Mutating an antibody Fv against a YbjN domain-containing protein

The target is a YbjN domain-containing protein from Robiginitomaculum sp. (residues without a VH or VL prefix are the target's): MTAPRLFFALATNALLCLSAISASAEPGRTSRYTQQLYSSLTMQDAGETLDLLGLPYHAEAVNSGGVVANTRLVVADGLVWFMYGYNCQGRIESCPELQLRAVITPEQTTQEPSWDLDYWNRQNRFVRAYQSGSGKAVILEMDIYLAGGVALTNITDQILLWRQSLREFALYLKIP

The starting Fv, numbered sequentially along each chain, is: VH: DVQLQESGPGLVKPSQSLSLTCTVTGYSITRGALYNWIRQFPGNKLEWMGYINSFDMTSYNPSLKSRISITRDTSKNQFFLQLNSVTTEDTATYYCAILDSTPYYWGQGTLVTVSA VL: DIVLTQSPTIMSVSPGEKVTLTCSASSSVRSKVMYWYQQKPGSSPKVWIYSASKLESGVPARFSGSGSGTSYSLTISSMEAEDAASYFCLQASSSPQTFGGGTKLELK

Folding the sequences together gives this model.
């Protein structure tokens, strides 16, 4: 965890949404959201989404290149991973962007570290894998974008998707 | 099954460094967990000192931050405590402990006395 | 730092009596990372209750844990001689992790 990502990946890509808006949307099929929508969360509130999933976590301040990040550290399934907040604003530091990140080292695998991360990335959605700047570790990341407003169930579902992706990645890397 | 054993000098002089080893059997310290040092003072007060994780990230009690270093050697399945500039107030029983998604595993403890 | 207060320091209880040990936090603690430890003289602490209410394997069913926020308790429904020990709470909700001062539970 010594090589922080210093640039924010702005998803300026578009609209790769392949949902075809048909010439006639289904009239009368209005979704009315009675749930609270969240366009940002403090790290305390983001941590409470982990509570909804029954995941123990610890509040940790992580120093990456002189920048101290307020994280939530999760120990689960023989792995350690973090939740970070990005672009946090205001006195309460409310974050419209969250990132889930795991750091995996060669010592955790029973095989020689010969990781074909390009293959993994071609075969898997939602997450990205890459080598650390030192080349001695592999990073798996998933971003959760809140701007525009999302329901808590969307946030917790994305965390569950992350957990599944991380388990599959661990199997791919032959972590015992 | 899982065993943690602390080892190191039982007597250290003031201003010197305290160094302890935690030897782990039945559990690999490469696993994603927190590898902790905890001490218990005379009078039974417990203090969490810090941890190292599976990729060498450390977290230390601020009360010890300038004096403490936790490291590990995965080839020996050991992790280590170094506490610099000790005083008689550092006299305690020192425990190593592993926190993973299951409950803590604790070592048996080793008494370290700091005296002239 | 979150201060965990356990009082009294010593509690004497007759066999068969119900025991309630308390742990009070200076600010809110997440129950998922609230722990209770049992320690007998000459031995290391052993986790007894985790996530505030879940019993570690091998802990007798007469033990239970409860609480949330700033108030937590460990209960023994009927005191047994083997339950005489020191009991410590621990929070890992906020760094640094902190222990309560402990309650020594004695058989009267």
């Amino acid at each position: 965890m010594t090589a922080p990502r210093l640039f924010f990946a702005l998803a300026t890509n578009a609209l790769l949404c392949l949902s075809a808006i048909s010439a006639s949307a289904e009239p009368g099929r209005t979704s009315r959201y009675t749930q609270q929508l969240y366009s940002s969360l403090t790290m305390q509130d983001a941590g409470e989404t982990l509570d909804l999933l029954g995941l123990p976590y610890h509040a940790e301040a992580v120093n990456s290149g002189g920048v101290v990040a307020n994280t939530r550290l999760v120990v689960a399934d023989g792995l350690v991973w973090f939740m970070y907040g990005y672009n946090c604003q205001g006195r309460i530091e409310s974050c419209p962007e969250l990132q889930l990140r795991a750091v995996i080292t060669p010592e955790q695998t029973t095989q020689e570290p010969s990781w074909d991360l390009d293959y993994w990335n071609r075969q898997n959605r939602f997450v990205r894998a890459y080598q650390s700047g030192s080349g001695k570790a592999v990073i798996l990341e998933m971003d959760i974008y809140l701007a525009g407003g999302v329901a808590l169930t969307n946030i917790t579902d994305q965390i569950l998707l992350w957990r599944q992706s991380l388990r599959e990645f661990a199997l791919y890397l032959k972590i015992p | 099954d899982v065993q943690l054993q602390e080892s190191g000098p039982g007597l250290v002089k003031p201003s010197q460094s305290l160094s302890l080893t935690c030897t782990v059997t039945g559990y690999s310290i490469t696993r994603g967990a927190l590898y902790n040092w905890i001490r218990q003072f005379p009078g039974n007060k417990l203090e969490w000192m810090g941890y190292i994780n599976s990729f060498d990230m450390t977290s230390y009690n601020p009360s010890l931050k300038s004096r403490i270093s936790i490291t590990r050697d995965t080839s020996k399945n050991q992790f280590f405590l170094q506490l610099n500039s000790v005083t008689t107030e550092d006299t305690a029983t020192y425990y190593c402990a592993i926190l993973d998604s299951t409950p803590y595993y604790w070592g048996q403890g080793t008494l370290v006395t700091v005296s002239a | 730092d979150i201060v965990l207060t356990q009082s009294p320091t010593i509690m004497s209880v007759s066999p068969g009596e119900k025991v309630t040990l308390t742990c009070s936090a200076s600010s809110s603690v997440r129950s998922k990372v609230m722990y209770w430890y049992q320690q007998k003289p000459g031995s290391s602490p052993k986790v007894w209750i985790y996530s505030a209410s879940k019993l570690e394997s091998g802990v007798p069913a007469r033990f239970s844990g409860s609480g949330s926020g700033t108030s937590y308790s460990l209960t023994i429904s009927s005191m047994e001689a083997e339950d005489a020990a020191s009991y410590f709470c621990l929070q890992a909700s906020s760094s640094p992790q902190t222990f309560g001062g402990g309650t020594k539970l004695e058989l009267k």

Every structure and binding outcome here is a computed prediction, not a measurement.

Problem: VL Lys32, in CDR-L1, only grazes target Asp51, Gly54 and Pro56. Does VL Lys32→Leu make the starting binder stickier?

Solution: Yes, it is predicted to be stickier, and this mutant becomes the current lead. Leucine packs against Gly54 and Pro56. This uncharged stretch of loop probably suits a branched hydrocarbon better than a flexible, charged lysine.

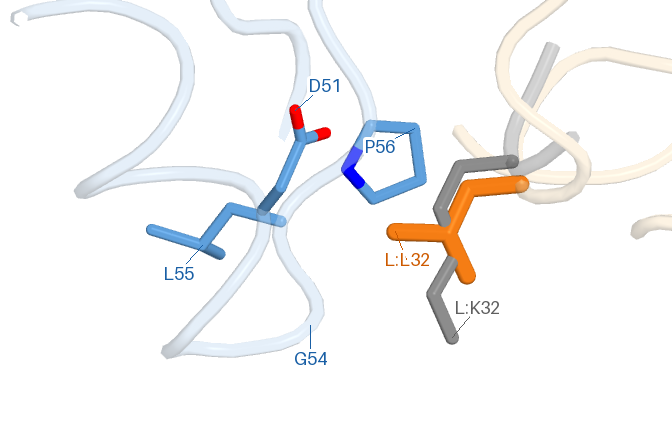
VL Lys32→Leu near target Asp51, Gly54, Leu55 and Pro56, with the old side chain gray, the new one orange and target residues blue. In every panel, a dashed line is a polar contact in that particular model; the text goes by what most predictions agree on, which may be fewer bonds.

Problem: VH Ala33 (CDR-H1) brushes Val75 and Val80, and VH Asn53 (CDR-H2) brushes Leu73 and Val80. How does binding shift, if at all, with VH Ala33→Ile plus VH Asn53→Ala?

Solution: Predicted binding shifts sharply downward. No reliable pose emerges, so contacts cannot explain the loss or assign it to either mutation.

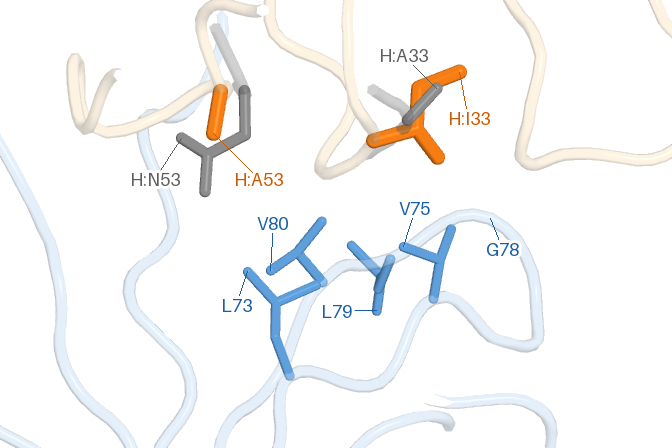
VH Ala33→Ile and VH Asn53→Ala near target Leu73, Val75 and Val80.

Problem: VH Gly32, in CDR-H1, makes a backbone-to-backbone hydrogen bond with Gly78. Is the VH Gly32→Phe mutant a stronger binder than the current lead?

Solution: No, it is predicted to be far weaker. The ring reaches Leu73, Val80, Phe82 and Val103, but the pose shifts, the Gly78 bond disappears and VH Thr30 lets go of Glu107. The close backbone approach seems to leave no room for a ring.

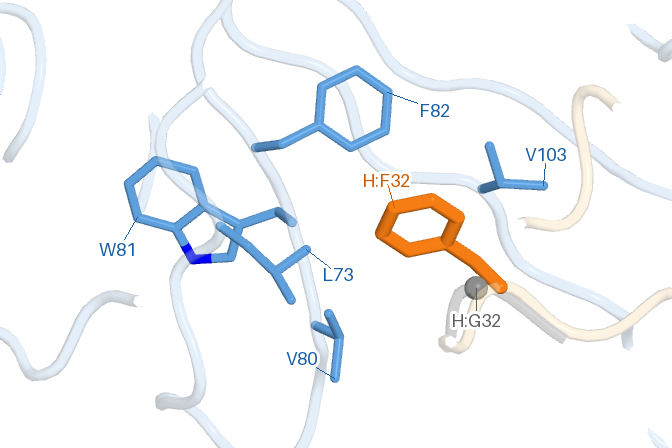
VH Gly32→Phe near target Leu73, Val80, Phe82 and Val103, with the old binder laid onto the new pose.

Problem: VH Leu34 (CDR-H1) rests against His58 and Val75, while VL Ser93 (CDR-L3) skims Ala59. With VH Leu34→Ile and VL Ser93→Arg, does the binder hold on any differently?

Solution: Yes, it loses much of its predicted hold. Isoleucine branches nearer the backbone and arginine adds bulk, so either might crowd the interface, but there is no trustworthy pose to check.

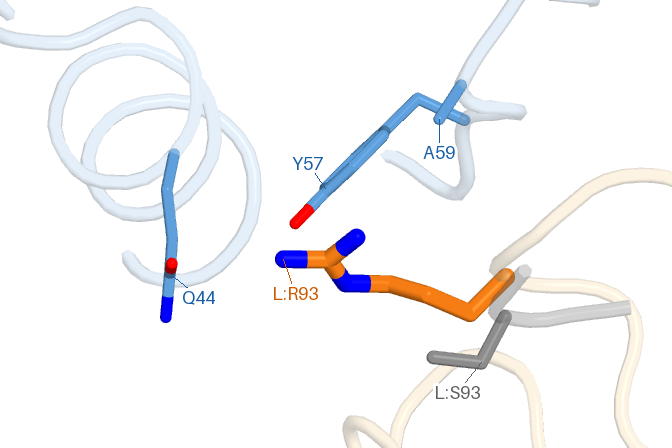
VL Ser93→Arg near target Gln44, Tyr57 and Ala59.

Problem: VH Ser101 (CDR-H3) lightly touches Val75 and Ala76, as VL Ser95 (CDR-L3) does Ala59 and Glu60. Do VH Ser101→Leu and VL Ser95→Tyr make the binder stickier?

Solution: No, it is predicted to be less sticky. Leucine packs on Val75, Ala76, Gly78 and Leu79, and tyrosine on Glu60 and Ala61. However, the binder moves and VH Thr30 loses Glu107, suggesting that the added bulk displaces existing contacts.

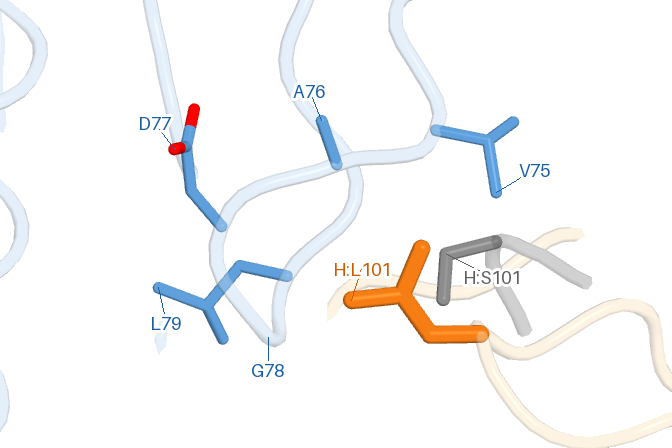
VH Ser101→Leu near target Val75, Ala76, Gly78 and Leu79, with the old binder laid onto the new pose.

Problem: VH Ser54 (CDR-H2) just reaches Val80, Thr105 and Gln108. VL Arg30 (CDR-L1) forms a salt bridge with Asp51 and both packs against and hydrogen-bonds to Tyr57. Which way, if any, does binding shift with VH Ser54→Asn and VL Arg30→Asn?

Solution: It shifts upward in the prediction, and both mutations join the current lead. VH Asn54 hydrogen-bonds to Gln108, a natural pairing of two amides. VL Asn30 gives up the salt bridge but stays against Tyr57, and VL Ala92 gains a backbone hydrogen bond to His58. The salt bridge appears dispensable, though neither mutation can be credited alone.

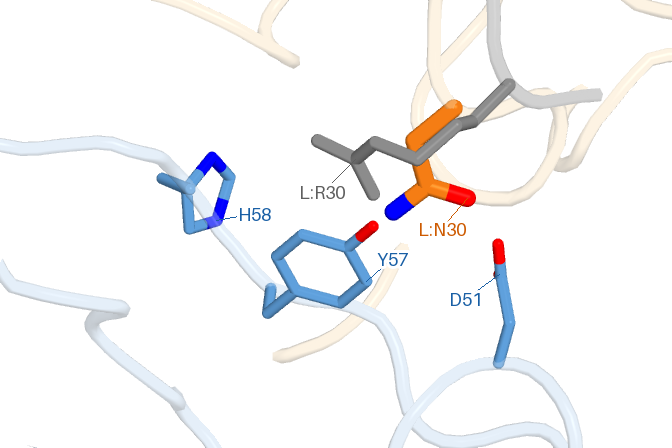
VL Arg30→Asn near target Asp51, Tyr57 and His58.

Problem: VH Asn53 now grazes only Val80, and VH Pro103 (CDR-H3) has no lasting target contact. Is the mutant with VH Asn53→Phe and VH Pro103→Lys stronger than the current lead?

Solution: Yes, it is predicted to be stronger, and both mutations are carried forward. Phenylalanine settles against Leu73, Val80 and Phe82, a hydrophobic patch on the target's strands that suits an aromatic ring. The lysine makes no steady contact, so the ring is the likelier cause, although it is not tested alone.

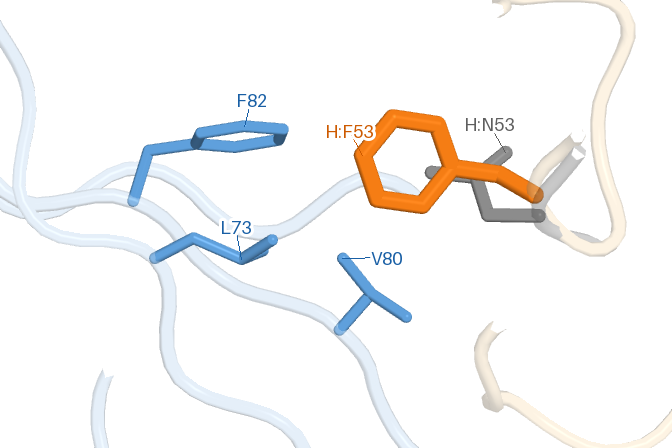
VH Asn53→Phe near target Leu73, Val80 and Phe82.

Problem: VH Gly32 bonds to the Gly78 backbone, and VH Phe53 covers Leu73, Val80 and Phe82. If we swap in VH Gly32→Asn and VH Phe53→Tyr, does the hold change?

Solution: Yes, the predicted hold is far weaker. Asparagine leans on Val80 without the Gly78 bond, tyrosine keeps only Phe82, and VH Phe55 loses Val80 and Phe82. Crowding at the former glycine or a hydroxyl on the oily patch could each be responsible.

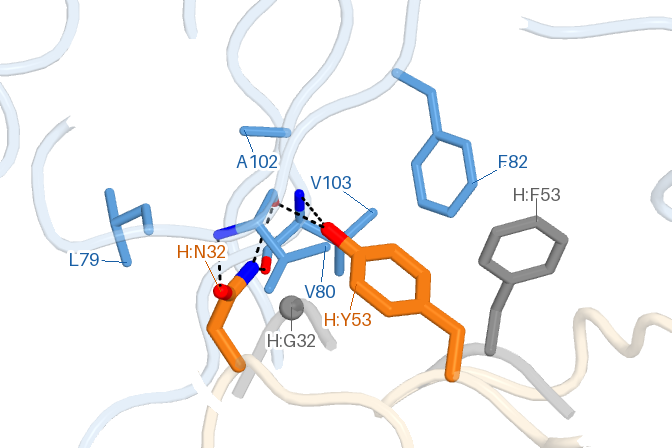
VH Gly32→Asn and VH Phe53→Tyr near target Val80, Phe82 and Val103, with the old binder laid onto the new pose.

Problem: VH Asn54 hydrogen-bonds to Gln108, while VL Asn30 lies against Tyr57 and bonds to its backbone. Do VH Asn54→Thr and VL Asn30→Ser make the binder stickier?

Solution: No, the prediction is less sticky. Serine stays against Tyr57 but trades the backbone bond for one to Asp51. Threonine, perhaps too short, makes no bond to Gln108, and neighboring VH Phe55 slips off Val80 and Phe82. Any of these changes may contribute.

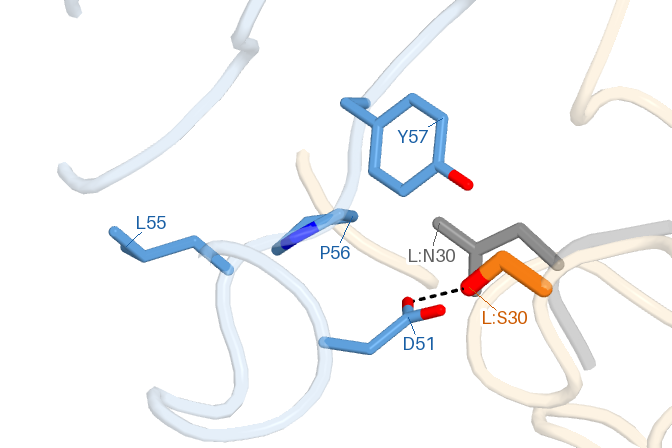
VL Asn30→Ser near target Asp51, Pro56 and Tyr57.

Problem: VL Ser93 now shares a backbone-to-backbone hydrogen bond with Ala59. How does binding shift, if at all, with VL Ser93→Ala?

Solution: Predicted binding hardly shifts, and the current lead keeps its serine. Alanine makes the same backbone bond, so the hydroxyl apparently adds little.

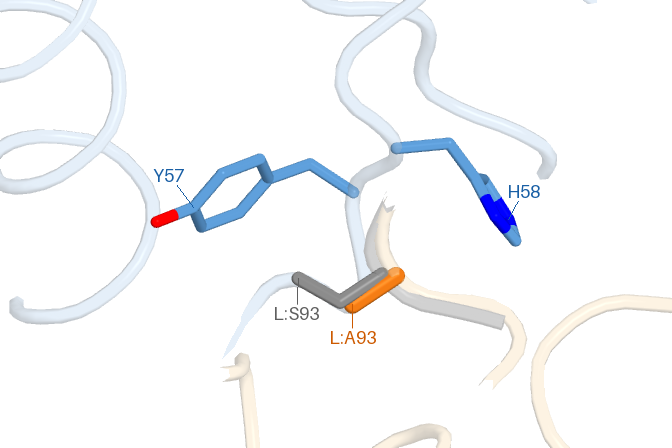
VL Ser93→Ala near target Tyr57 and His58.

Problem: VH Ser59 (CDR-H2) hydrogen-bonds to Glu60, and VL Leu32 packs along Gly54, Leu55 and Pro56. Is the mutant with VH Ser59→Arg and VL Leu32→Val stronger than the current lead?

Solution: No, it is predicted to be weaker. Arginine forms a salt bridge with Glu60 and valine touches the same loop residues, but VH Leu34 loses Leu73 and VH Thr74 loses its bond to Glu107. The long arginine may nudge the binder, or the smaller valine may pack less snugly.

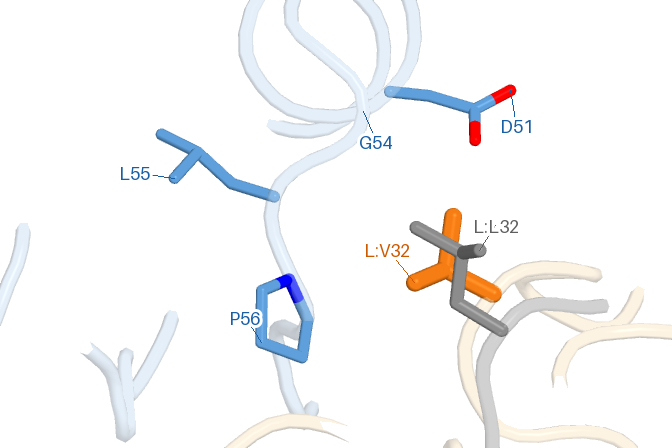
VL Leu32→Val near target Gly54, Leu55 and Pro56.

Problem: VH Asn54 and VH Ser59 hydrogen-bond to Gln108 and Glu60, respectively. With VH Asn54→Phe and VH Ser59→Gly, does the binder hold on differently?

Solution: Yes, its predicted hold drops steeply. Phenylalanine merely skims Glu107 and Gln108, glycine makes no lasting contact, and VH Phe55 leaves Val80 and Phe82. Neither new residue has a side chain that can hydrogen-bond, which probably matters beside these polar partners.

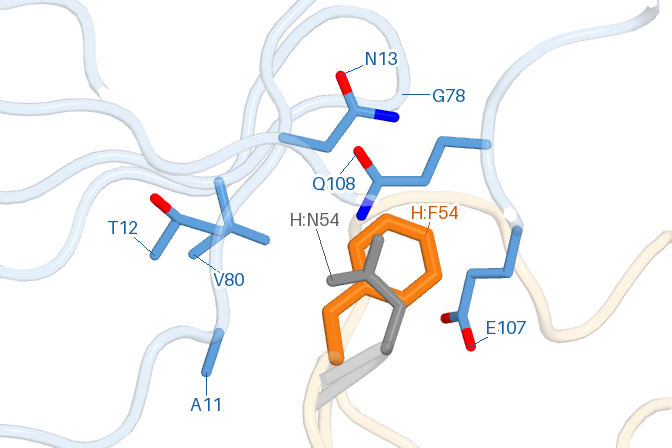
VH Asn54→Phe near target Val80, Glu107 and Gln108.

Problem: VH Thr30 (CDR-H1) packs against Glu107, and VH Ser101 brushes Pro56 and Val75. Do VH Thr30→Ser and VH Ser101→Leu make the binder stickier?

Solution: No, it is predicted to be much less sticky. Serine bonds to the Glu107 backbone and leucine meets Pro56 and Ala76, but VH Asn54 loses its Gln108 bond and VH Phe55 loses Val80. Both mutants carrying VH Leu101 fare badly, hinting at limited room, though each has a second mutation.

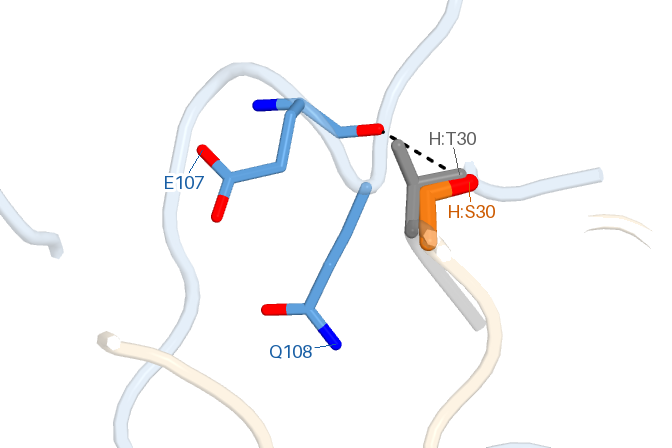
VH Thr30→Ser near target Glu107 and Gln108.

Problem: VL Asn30 packs on Tyr57 and bonds to its backbone. Does binding shift with VL Asn30→Gln?

Solution: It stays about level in the prediction, so asparagine remains. The longer amide keeps those contacts, touches Pro56 and adds hydrogen bonds to Asp51 and the Leu55 backbone. Such bonds may do little more than replace bonds to water.

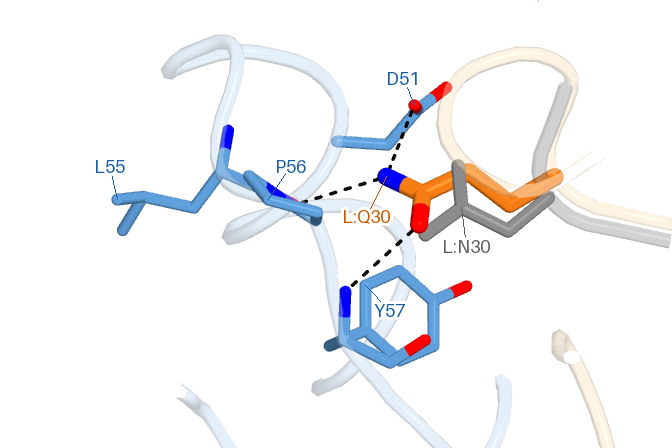
VL Asn30→Gln near target Asp51, Leu55, Pro56 and Tyr57.

Problem: VH Gly32 meets Gly78 backbone to backbone. Is the VH Gly32→Trp mutant stronger than the current lead?

Solution: No, it is predicted to be far weaker. Tryptophan spreads across Gly78, Leu79, Val80, Ile104, Gln108 and Ile175, yet the backbone bond goes, and nearby VH Thr30, VH Arg31 and VH Leu34 all lose contacts. The large ring probably props the loop away.

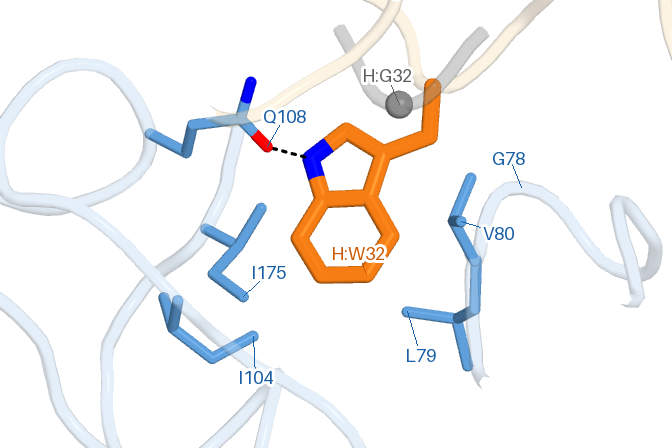
VH Gly32→Trp near target Gly78, Leu79, Val80, Ile104, Gln108 and Ile175.

Problem: Starting from that same Gly78 backbone bond, does VH Gly32→Thr change how the binder holds on?

Solution: Yes, much of the predicted hold is lost. Threonine hydrogen-bonds to Gln108 and the Gly78 backbone and packs on Leu79 and Val80, but the same neighbors lose contacts. Even a modest side chain seems to disturb a fit that relies on glycine's small size or backbone freedom.

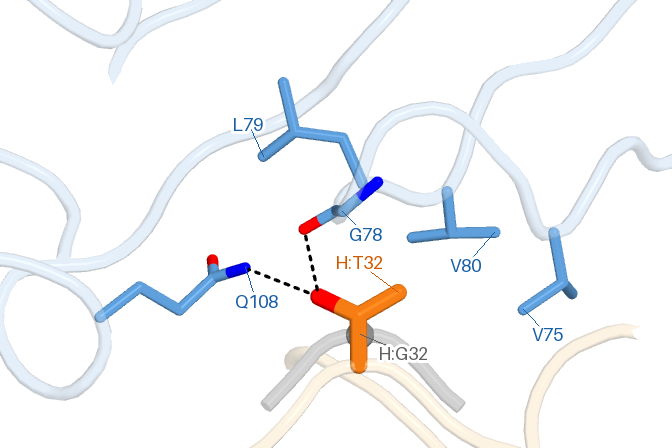
VH Gly32→Thr near target Gly78, Leu79, Val80 and Gln108.

Problem: VH Thr30 rests on Glu107, and VL Asn30 packs against Tyr57 and bonds to its backbone. Do VH Thr30→Leu and VL Asn30→Tyr make the binder stickier?

Solution: No, it is predicted to be less sticky. Leucine still touches Glu107, while tyrosine covers Asp51, Leu55, Pro56 and Tyr57 and bonds to the Leu55 backbone instead. VH Phe55 again loses Val80 and Phe82, so added bulk at either site may unseat the central packing.

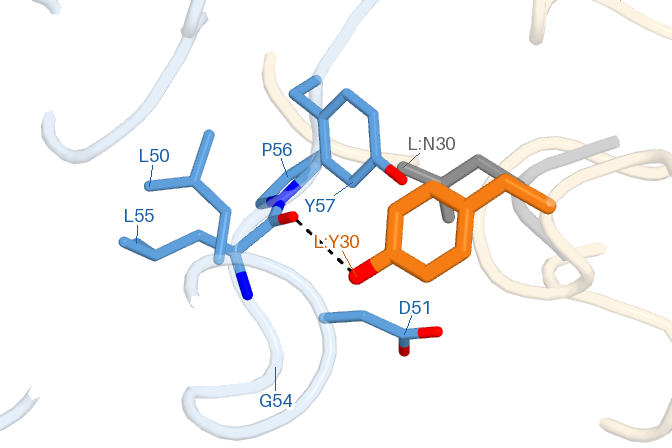
VL Asn30→Tyr near target Asp51, Leu55, Pro56 and Tyr57.

The best design overall carries VH Asn53→Phe, VH Ser54→Asn, VH Pro103→Lys, VL Arg30→Asn and VL Lys32→Leu. It has a confidently modelled interface and is predicted to bind far better than the starting Fv: VH: DVQLQESGPGLVKPSQSLSLTCTVTGYSITRGALYNWIRQFPGNKLEWMGYIFNFDMTSYNPSLKSRISITRDTSKNQFFLQLNSVTTEDTATYYCAILDSTKYYWGQGTLVTVSA VL: DIVLTQSPTIMSVSPGEKVTLTCSASSSVNSLVMYWYQQKPGSSPKVWIYSASKLESGVPARFSGSGSGTSYSLTISSMEAEDAASYFCLQASSSPQTFGGGTKLELK

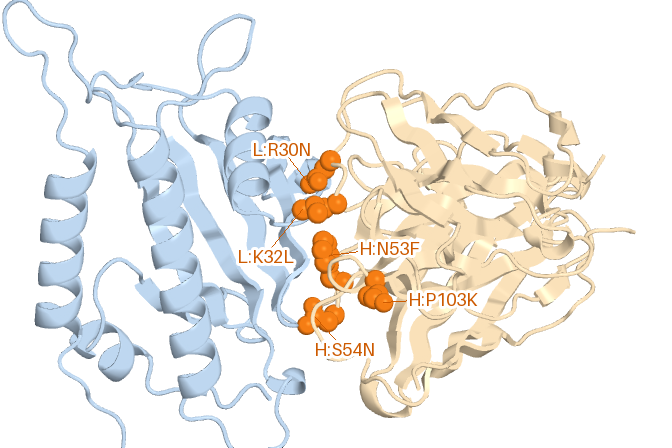
The final complex, with the target pale blue, the binder pale orange and side chains that differ from the start as orange spheres.

Against this target, the predictions favor hydrophobic side chains over the strand patch of Leu73, Val75, Val80, Phe82 and Val103, supplied by VH Leu34, VH Phe53 and VH Phe55. They also favor VL Leu32 on the Gly54–Pro56 loop, and glycine at VH position 32, backbone to backbone with Gly78.

Around this core, the favored design is polar. VH Asn54 bonds to Gln108, VH Tyr51, VH Ser59 and VL Ser95 to Glu60, and framework residues VH Arg72 and VH Thr74 to Glu107. Either asparagine or glutamine suits VL position 30 beside Tyr57, and either serine or alanine keeps the backbone bond from VL position 93 to Ala59.

The predictions argue most clearly against replacing VH Gly32 and, more tentatively, against bulk at VH position 101 or in CDR-L3. New contacts, even a salt bridge, tend not to pay when the existing hydrophobic packing and hydrogen bonds are disturbed.